Changing a nanobody against dynein axonemal light chain 1

The target was dynein axonemal light chain 1: MQEAVGDTLEELWISYNFIEKLKGIQCMKNLKVLYMSNNLVKDWGEFVRLADLPCLADLVFVGNPLEEKHSAEGTWMDEACKRLPNLKKLDGKGEENTD

The binder began as this nanobody: EVQLVESGGGLVQAGGSLRLFCAASGFTVSDYLIAWLRQAPGKRREWVADIFFFGITHYADSVKDRFTISRDNAKNTVSLQMNSLKPEDTAIYFCARTPPGKIEVGRHNVEQYPYWGQGTQVTVSS

Modelled complex:
């Protein structure tokens, strides 16, 4: 088994970094919590790489250009949850917080 | 066993350069946030620079533009190139690693680093 990034990592707080691309993120097989607010991810092609994370449950993504664009259109939560259907929490909002 | 062994320290004149090396064993350096910390005589240990996945690096304001952190994954080492050295850079320099389950990138404090080596002395004379 060849791994470029540790497979023991469960929680990563990486907000306010200049991340544009998520290539390689899939190697974090045990990652459950990812706080990456205020980075520079701007398209759905990069965002969907997070679907390759089998354990990801809690994501903070607010402040990325992708989120800002779709929040201005009122579509961010719906479009993000379509692509990451197994998330339990997105930007502080839990799956149990239904109308 | 997790081990970090620092080397490359020594005595250098102000304005000179040194390159420090951190040899890691028991883990892969690219899997963790790796930092250089330093401790001057009579002072608390302070964070100097760190390096993580995605090409992320950070530097303390006091060393920005003079120090460069880099990683050699093939040798499982991290290095610190120190240019334009000043007497206030005199300290013991430690290489440090985050715990296995949680990493906070950009936190800039020593408390995140439970694993660190014995250190290497850097002395900058005027």
């Amino acid at each position: 088994m060849q791994e470029a990034v540790g497979d023991t990592l469960e929680e990563l707080w990486i907000s306010y970094n200049f991340i544009e691309k998520l290539k390689g993120i899939q190697c974090m097989k045990n990652l459950k919590v990812l706080y990456m607010s205020n980075n520079l991810v701007k398209d759905w092609g990069e965002f969907v790489r997070l679907a390759d994370l089998p354990c990801l449950a809690d994501l903070v993504f607010v402040g990325n250009p992708l989120e800002e664009k779709h929040s201005a259109e009122g579509t961010w939560m719906d479009e993000a949850c379509k692509r990451l259907p197994n998330l339990k929490k997105l930007d502080g909002k839990g799956e149990e917080n239904t109308d | 066993e997790v081990q970090l062994v620092e080397s490359g320290g020594g005595l250098v004149q102000a304005g000179g350069s040194l390159r420090l090396f951190c040899a890691a064993s028991g883990f892969t350096v690219s899997d963790y946030l790796i930092a250089w910390l330093r401790q001057a005589p009579g002072k608390r240990r302070e964070w100097v620079a760190d390096i993580f996945f995605f090409g992320i690096t950070h530097y303390a304001d006091s060393v920005k533009d003079r120090f460069t952190i880099s990683r050699d994954n093939a040798k499982n080492t991290v290095s610190l190139q120190m240019n334009s050295l000043k007497p206030e850079d005199t300290a013991i320099y430690f290489c440090a690693r985050t715990p296995p389950g949680k990493i906070e990138v950009g936190r800039h404090n020593v408390e995140q680093y439970p694993y660190w080596g014995q250190g290497t002395q850097v002395t900058v004379s005027s």

The site spanned the target's first 25 residues. The nanobody's CDR3 loop paired backbone to backbone with a target strand, Glu11 to Trp13, while CDR2 covered a hydrophobic patch around target Leu12, Ile14 and Ile19. Numbering is sequential along each chain, with no antibody scheme.

All structures and binding effects here were computed, and none was measured. Each variant was made from the parent sequence, the best design so far, and its changes were dropped unless noted.

Ile103Ala with Val105Ile was predicted to destabilize the complex greatly. Ile103 had rested against target Leu9 and Leu12, and Val105 against target Ile14, but the variant had no reliable pose. Alanine probably left too little hydrophobic bulk, though the larger residue at 105 may share the blame.

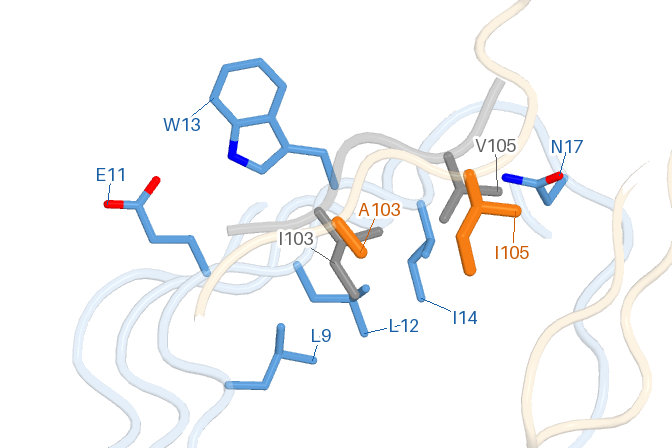
Ile103Ala and Val105Ile near target Leu9, Leu12 and Ile14, with old side chains gray, new ones orange and target residues blue. The close-ups each come from a single predicted structure, whose polar contacts are dashed; the text follows the consensus of the predictions, so the two can differ.

With Phe53Gln and Val105Glu, the modelled interaction got much weaker. Phe53 had touched target Val5 and Gly24, and the new contacts were uncertain. Placing a charge beside the target's nonpolar Ile14 was one plausible cost.

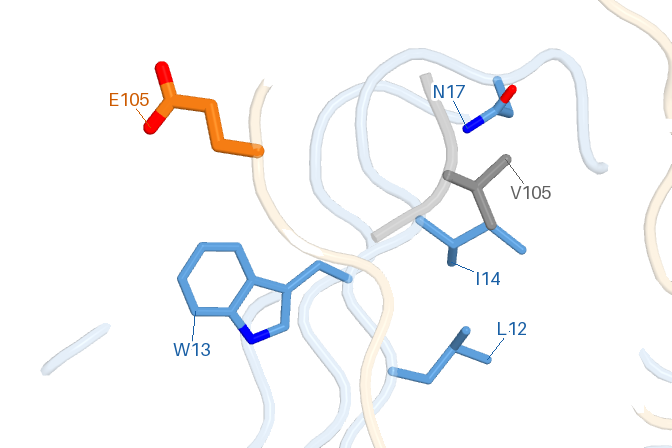
Val105Glu, overlaid on the parent's pose, near target Trp13 and Ile14.

Phe53Pro, Gly101Tyr and Lys102Gln were expected to hurt badly. Gly101 had hydrogen-bonded to the target backbone at Glu10 and Glu11, and Lys102 had formed a salt bridge with target Glu11. Neutral glutamine cannot keep that bridge, but without a dependable pose the cause stayed open.

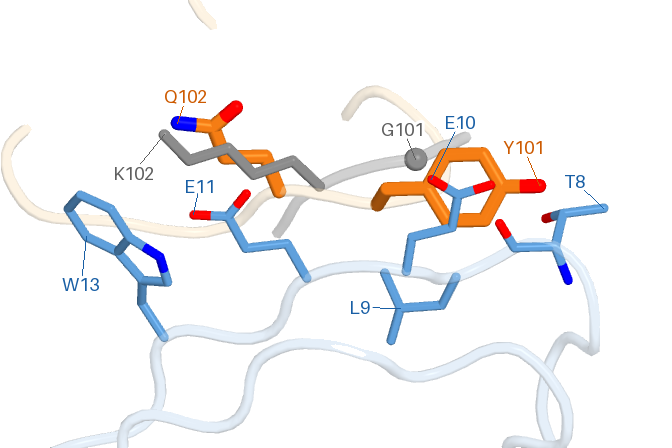
Gly101Tyr and Lys102Gln, overlaid on the parent's pose, near target Glu10, Glu11 and Trp13.

The Pro100Leu and Glu104Ile variant was predicted to bind worse. Pro100's backbone had bonded to target Thr8, and Glu104 had lain against target Trp13. The variant could not be placed reliably; losing proline's rigidity may have loosened the loop.

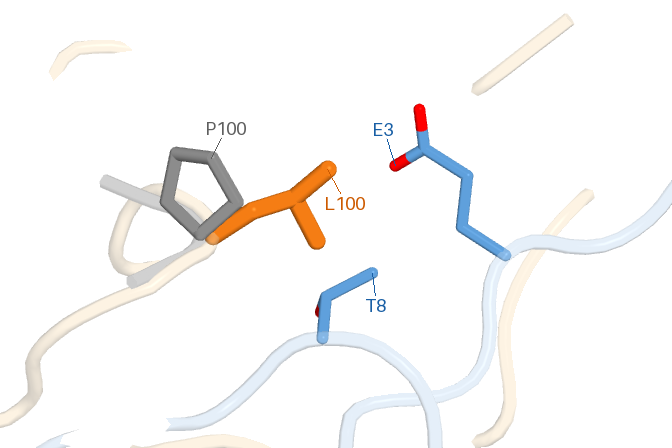
Pro100Leu near target Glu3 and Thr8.

Ile56Leu, His58Asn and Lys102Arg were predicted to be harmful. Ile56 had contacted target Ile14, Asn17 and Ile19, and His58 had hydrogen-bonded to the same Asn17. Leucine preserved hydrophobicity and arginine preserved charge, so shape may have mattered, but no clear pose emerged to show it.

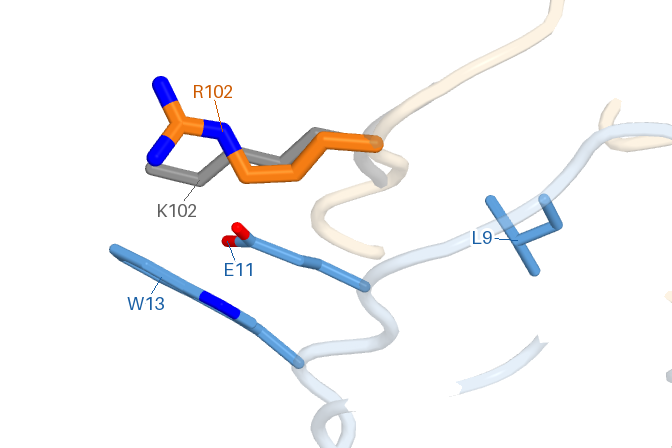
Lys102Arg beside target Glu11 and Trp13.

Lys102Arg, Ile103Val and Glu104Asp made the modelled interaction weaker. The original residues had lined the target strand from Glu11 to Trp13. Their replacements were chemically similar yet left the pose uncertain, suggesting that side-chain size mattered in this stretch.

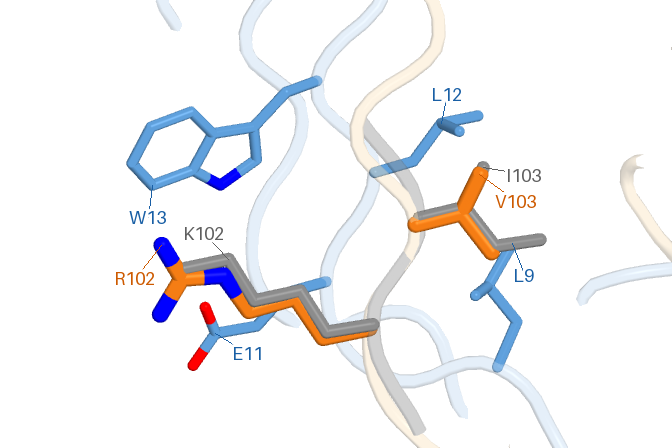
Lys102Arg and Ile103Val near target Leu9, Glu11, Leu12 and Trp13.

Phe53Ser with Gly101Lys was predicted to stabilize the complex greatly. Lys101 kept glycine's backbone bonds and added packing and a salt bridge with target Glu10, while Ser53 made no lasting contact. The new charge pair was the likelier explanation, though neither change was tested alone. This became the parent sequence.

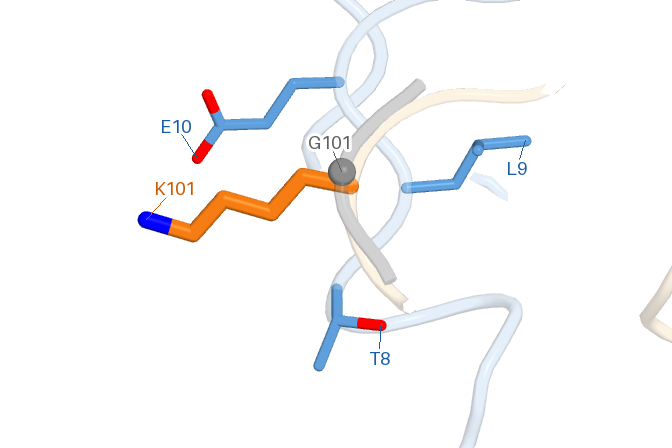
Gly101Lys beside target Thr8, Leu9 and Glu10.

Asp31Met and Tyr32Leu, in CDR1, were expected to hurt. Asp31 had leaned on target Val5, whereas Met31 reached target Met28. Leu32 took up the Val5 contact, where Tyr32 had made no steady one. These contacts did not explain the loss.

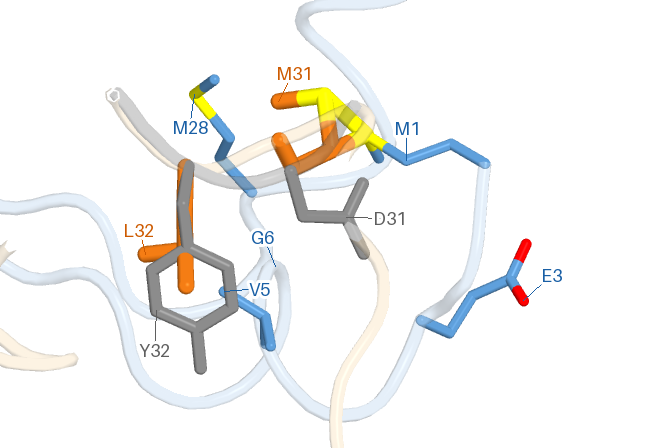
Asp31Met and Tyr32Leu near target Val5 and Met28.

Pro100Tyr and Lys101Glu were predicted to be very harmful. Pro100 had bonded through its backbone to target Thr8 and Leu9, and Lys101 had paired with target Glu10. No trustworthy pose remained. Glutamate would probably repel that acidic partner, and losing proline may have added to the cost.

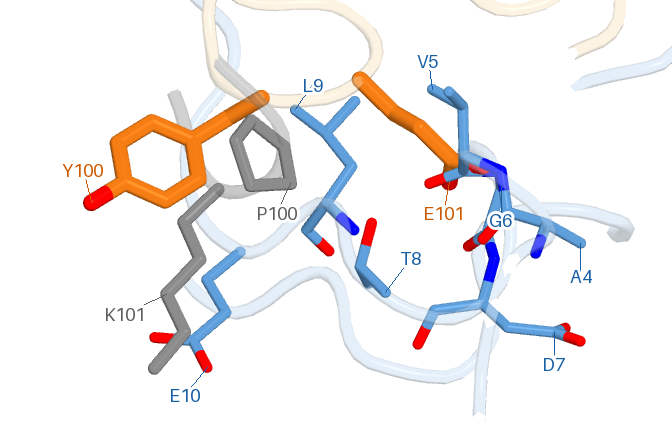
Pro100Tyr and Lys101Glu, overlaid on the parent's pose, near target Thr8, Leu9 and Glu10.

With Ile56Phe and Lys102Val, the nanobody was predicted to bind far worse. Its placement was uncertain, but valine could not replace Lys102's salt bridge to target Glu11, and phenylalanine may have crowded Ile56's spot by target Ile14, Asn17 and Ile19.

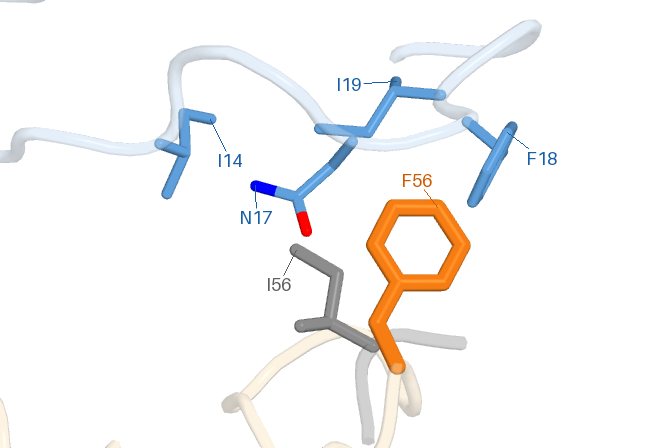
Ile56Phe, overlaid on the parent's pose, near target Ile14, Asn17 and Ile19.

Pro99Gly and Asn109Thr were predicted to be helpful. Neither CDR3 position touched the target steadily before or after, so contacts offered no explanation, although the loop may have settled differently. Both changes entered the parent sequence.

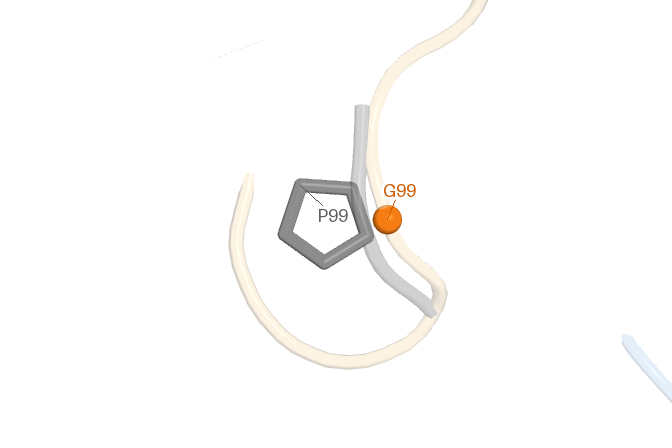
Pro99Gly, with no target residue close enough to draw.

With Ser53Phe, Thr57Ile and His58Asn, the modelled interaction got stronger. The restored Phe53 lay against target Gly24, Ile57 made no steady contact, and Asn58 gave up histidine's bond to target Asn17. Elsewhere, binder Gly26 and Tyr32 gained hydrogen bonds to target Glu3, and binder Thr28 to target Gln2. Lys102 lost its salt bridge, and Phe54 lost contact with target Met28. The added CDR1 bonds may have outweighed these losses. All three changes were carried forward.

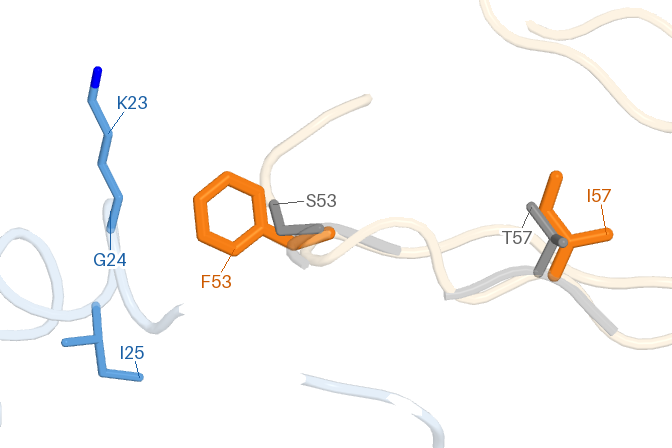
Ser53Phe and Thr57Ile with target Lys23, Gly24 and Ile25.

Thr28Gln, Arg97Lys and Tyr115Ala were predicted to destabilize the complex. Thr28's hydrogen bond to target Gln2 gave way to a glancing contact, perhaps because glutamine was too long. Lys97 kept arginine's salt bridge to target Glu3, Tyr32 gained packing there, and position 115 had no steady contact either way.

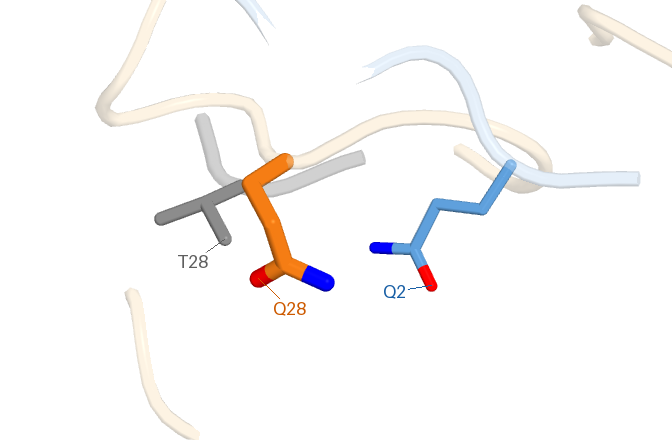
Thr28Gln beside target Gln2.

Gly26Asn and Phe27Asn were expected to hurt considerably. Gly26 had bonded to the backbone of target Glu3, while Phe27 had only grazed the target, and neither asparagine held a contact. Thr28 let go of target Gln2 and Tyr32 of target Val5, although Lys102 regained its salt bridge. The original pair probably helped shape CDR1.

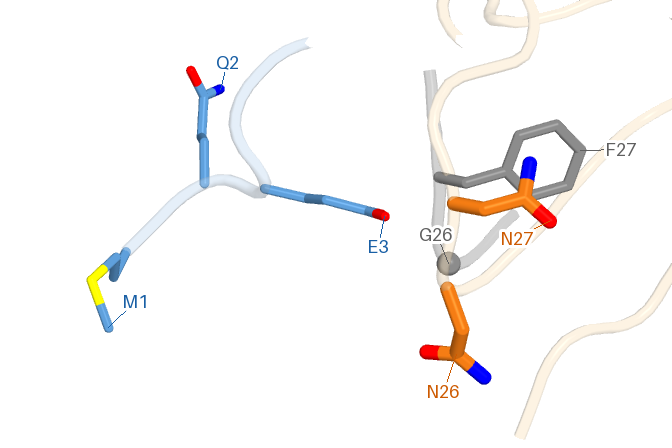
Gly26Asn and Phe27Asn near target Met1, Gln2 and Glu3.

Ile56Leu with Lys101Gln made the modelled interaction much weaker. Leu56 kept target Asn17 and added target Ile19, and Phe53 reached target Lys23. Gln101 kept the backbone bonds of Lys101, which in this parent had no steady salt bridge. However, Gly26, Thr28 and Tyr32 lost hydrogen bonds to the target, a distant effect that the local contacts did not explain.

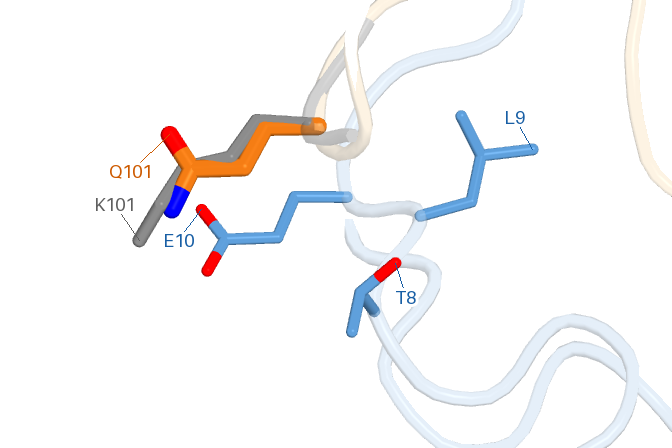
Lys101Gln beside target Thr8, Leu9 and Glu10.

The Lys102Leu and Ile103Val variant was predicted to bind much worse. Leu102 still met target Glu11 and Trp13, and Val103 still met target Leu9 and Leu12, yet CDR1 lost hydrogen bonds to target Gln2 and Glu3. Less charge or bulk along the strand may have shifted the whole nanobody.

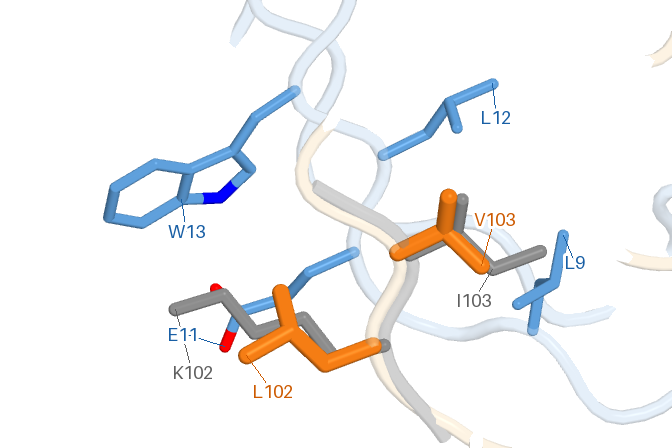
Lys102Leu and Ile103Val near target Leu9, Glu11, Leu12 and Trp13.

Tyr32Asp and Ile103Gln were predicted to destabilize the complex severely. Asp32 lost tyrosine's contacts with target Glu3 and Val5, and may have been repelled by the former. Gln103 kept the backbone pairing and target Leu9 but lost target Leu12, consistent with a polar group suiting that surface poorly. Thr28's bond to target Gln2 also disappeared.

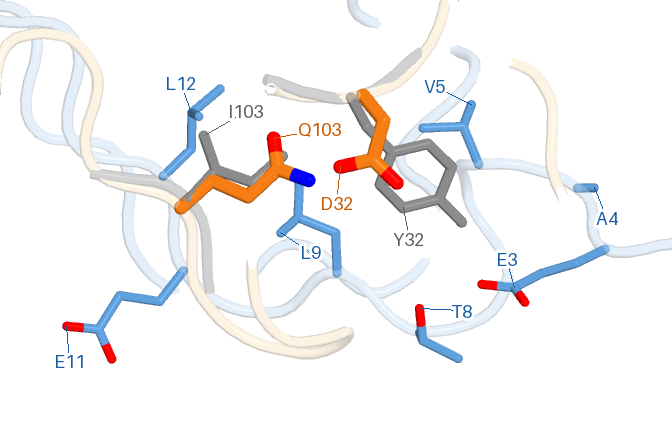
Tyr32Asp and Ile103Gln near target Glu3, Val5, Leu9 and Leu12.

Thr28His, Ile56Ser and Val105Tyr were predicted to be very harmful. The original residues had contacted target Gln2, Asn17 and Ile14, respectively, and the variant found no convincing pose. Tyrosine may have been too large for valine's place, though any of the three could have contributed.

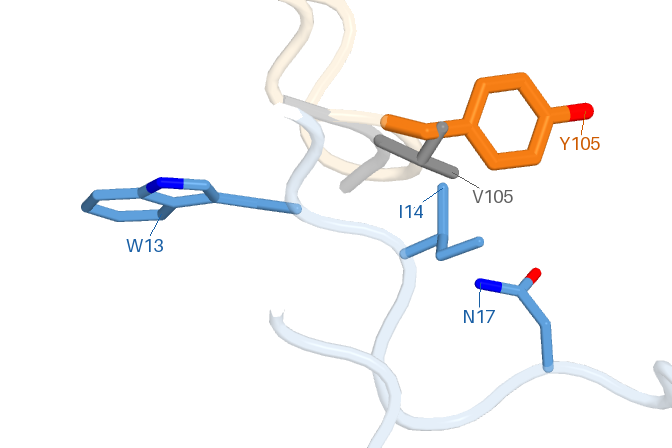
Val105Tyr, overlaid on the parent's pose, near target Trp13, Ile14 and Asn17.

The best design overall carried Thr57Ile, His58Asn, Pro99Gly, Gly101Lys and Asn109Thr. Its interface was modelled with confidence, and it was predicted to bind far better than the start: EVQLVESGGGLVQAGGSLRLFCAASGFTVSDYLIAWLRQAPGKRREWVADIFFFGIINYADSVKDRFTISRDNAKNTVSLQMNSLKPEDTAIYFCARTGPKKIEVGRHTVEQYPYWGQGTQVTVSS

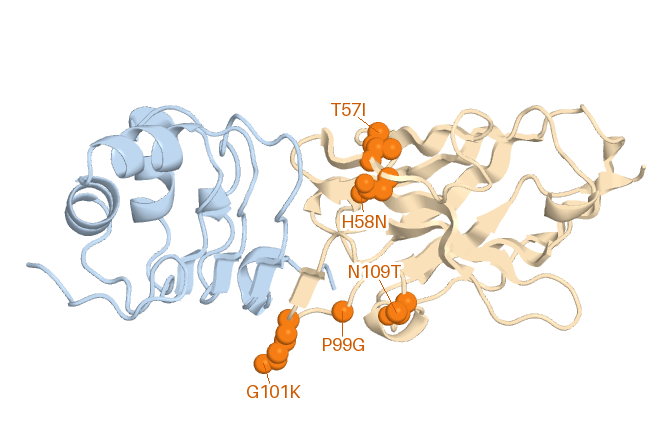
The final complex, with the target pale blue, the binder pale orange and side chains that differ from the start as orange spheres.

The predictions favored a binder whose CDR3 backbone paired with the target strand, with proline at 100, lysines at 101 and 102 near target Glu10 and Glu11, isoleucine at 103 against target Leu9 and Leu12, and compact valine at 105 against target Ile14. In CDR2, aromatic Phe52 and Phe54 covered the hydrophobic patch, though neither was varied, and Ile56 met target Asn17. Position 53 appeared in improved designs as both serine and phenylalanine. Gly26, Thr28 and Tyr32 held the target's N-terminal end through hydrogen bonds, alongside a positive charge at 97 facing target Glu3.

The predictions disfavored variants with acidic residues at 32, 101 or 105, smaller or polar residues at 103, larger ones at 105, or replacements for Ile56, Lys102 or the Gly26 and Phe27 pair. Because changes always came in groups, each of these preferences remains an inference.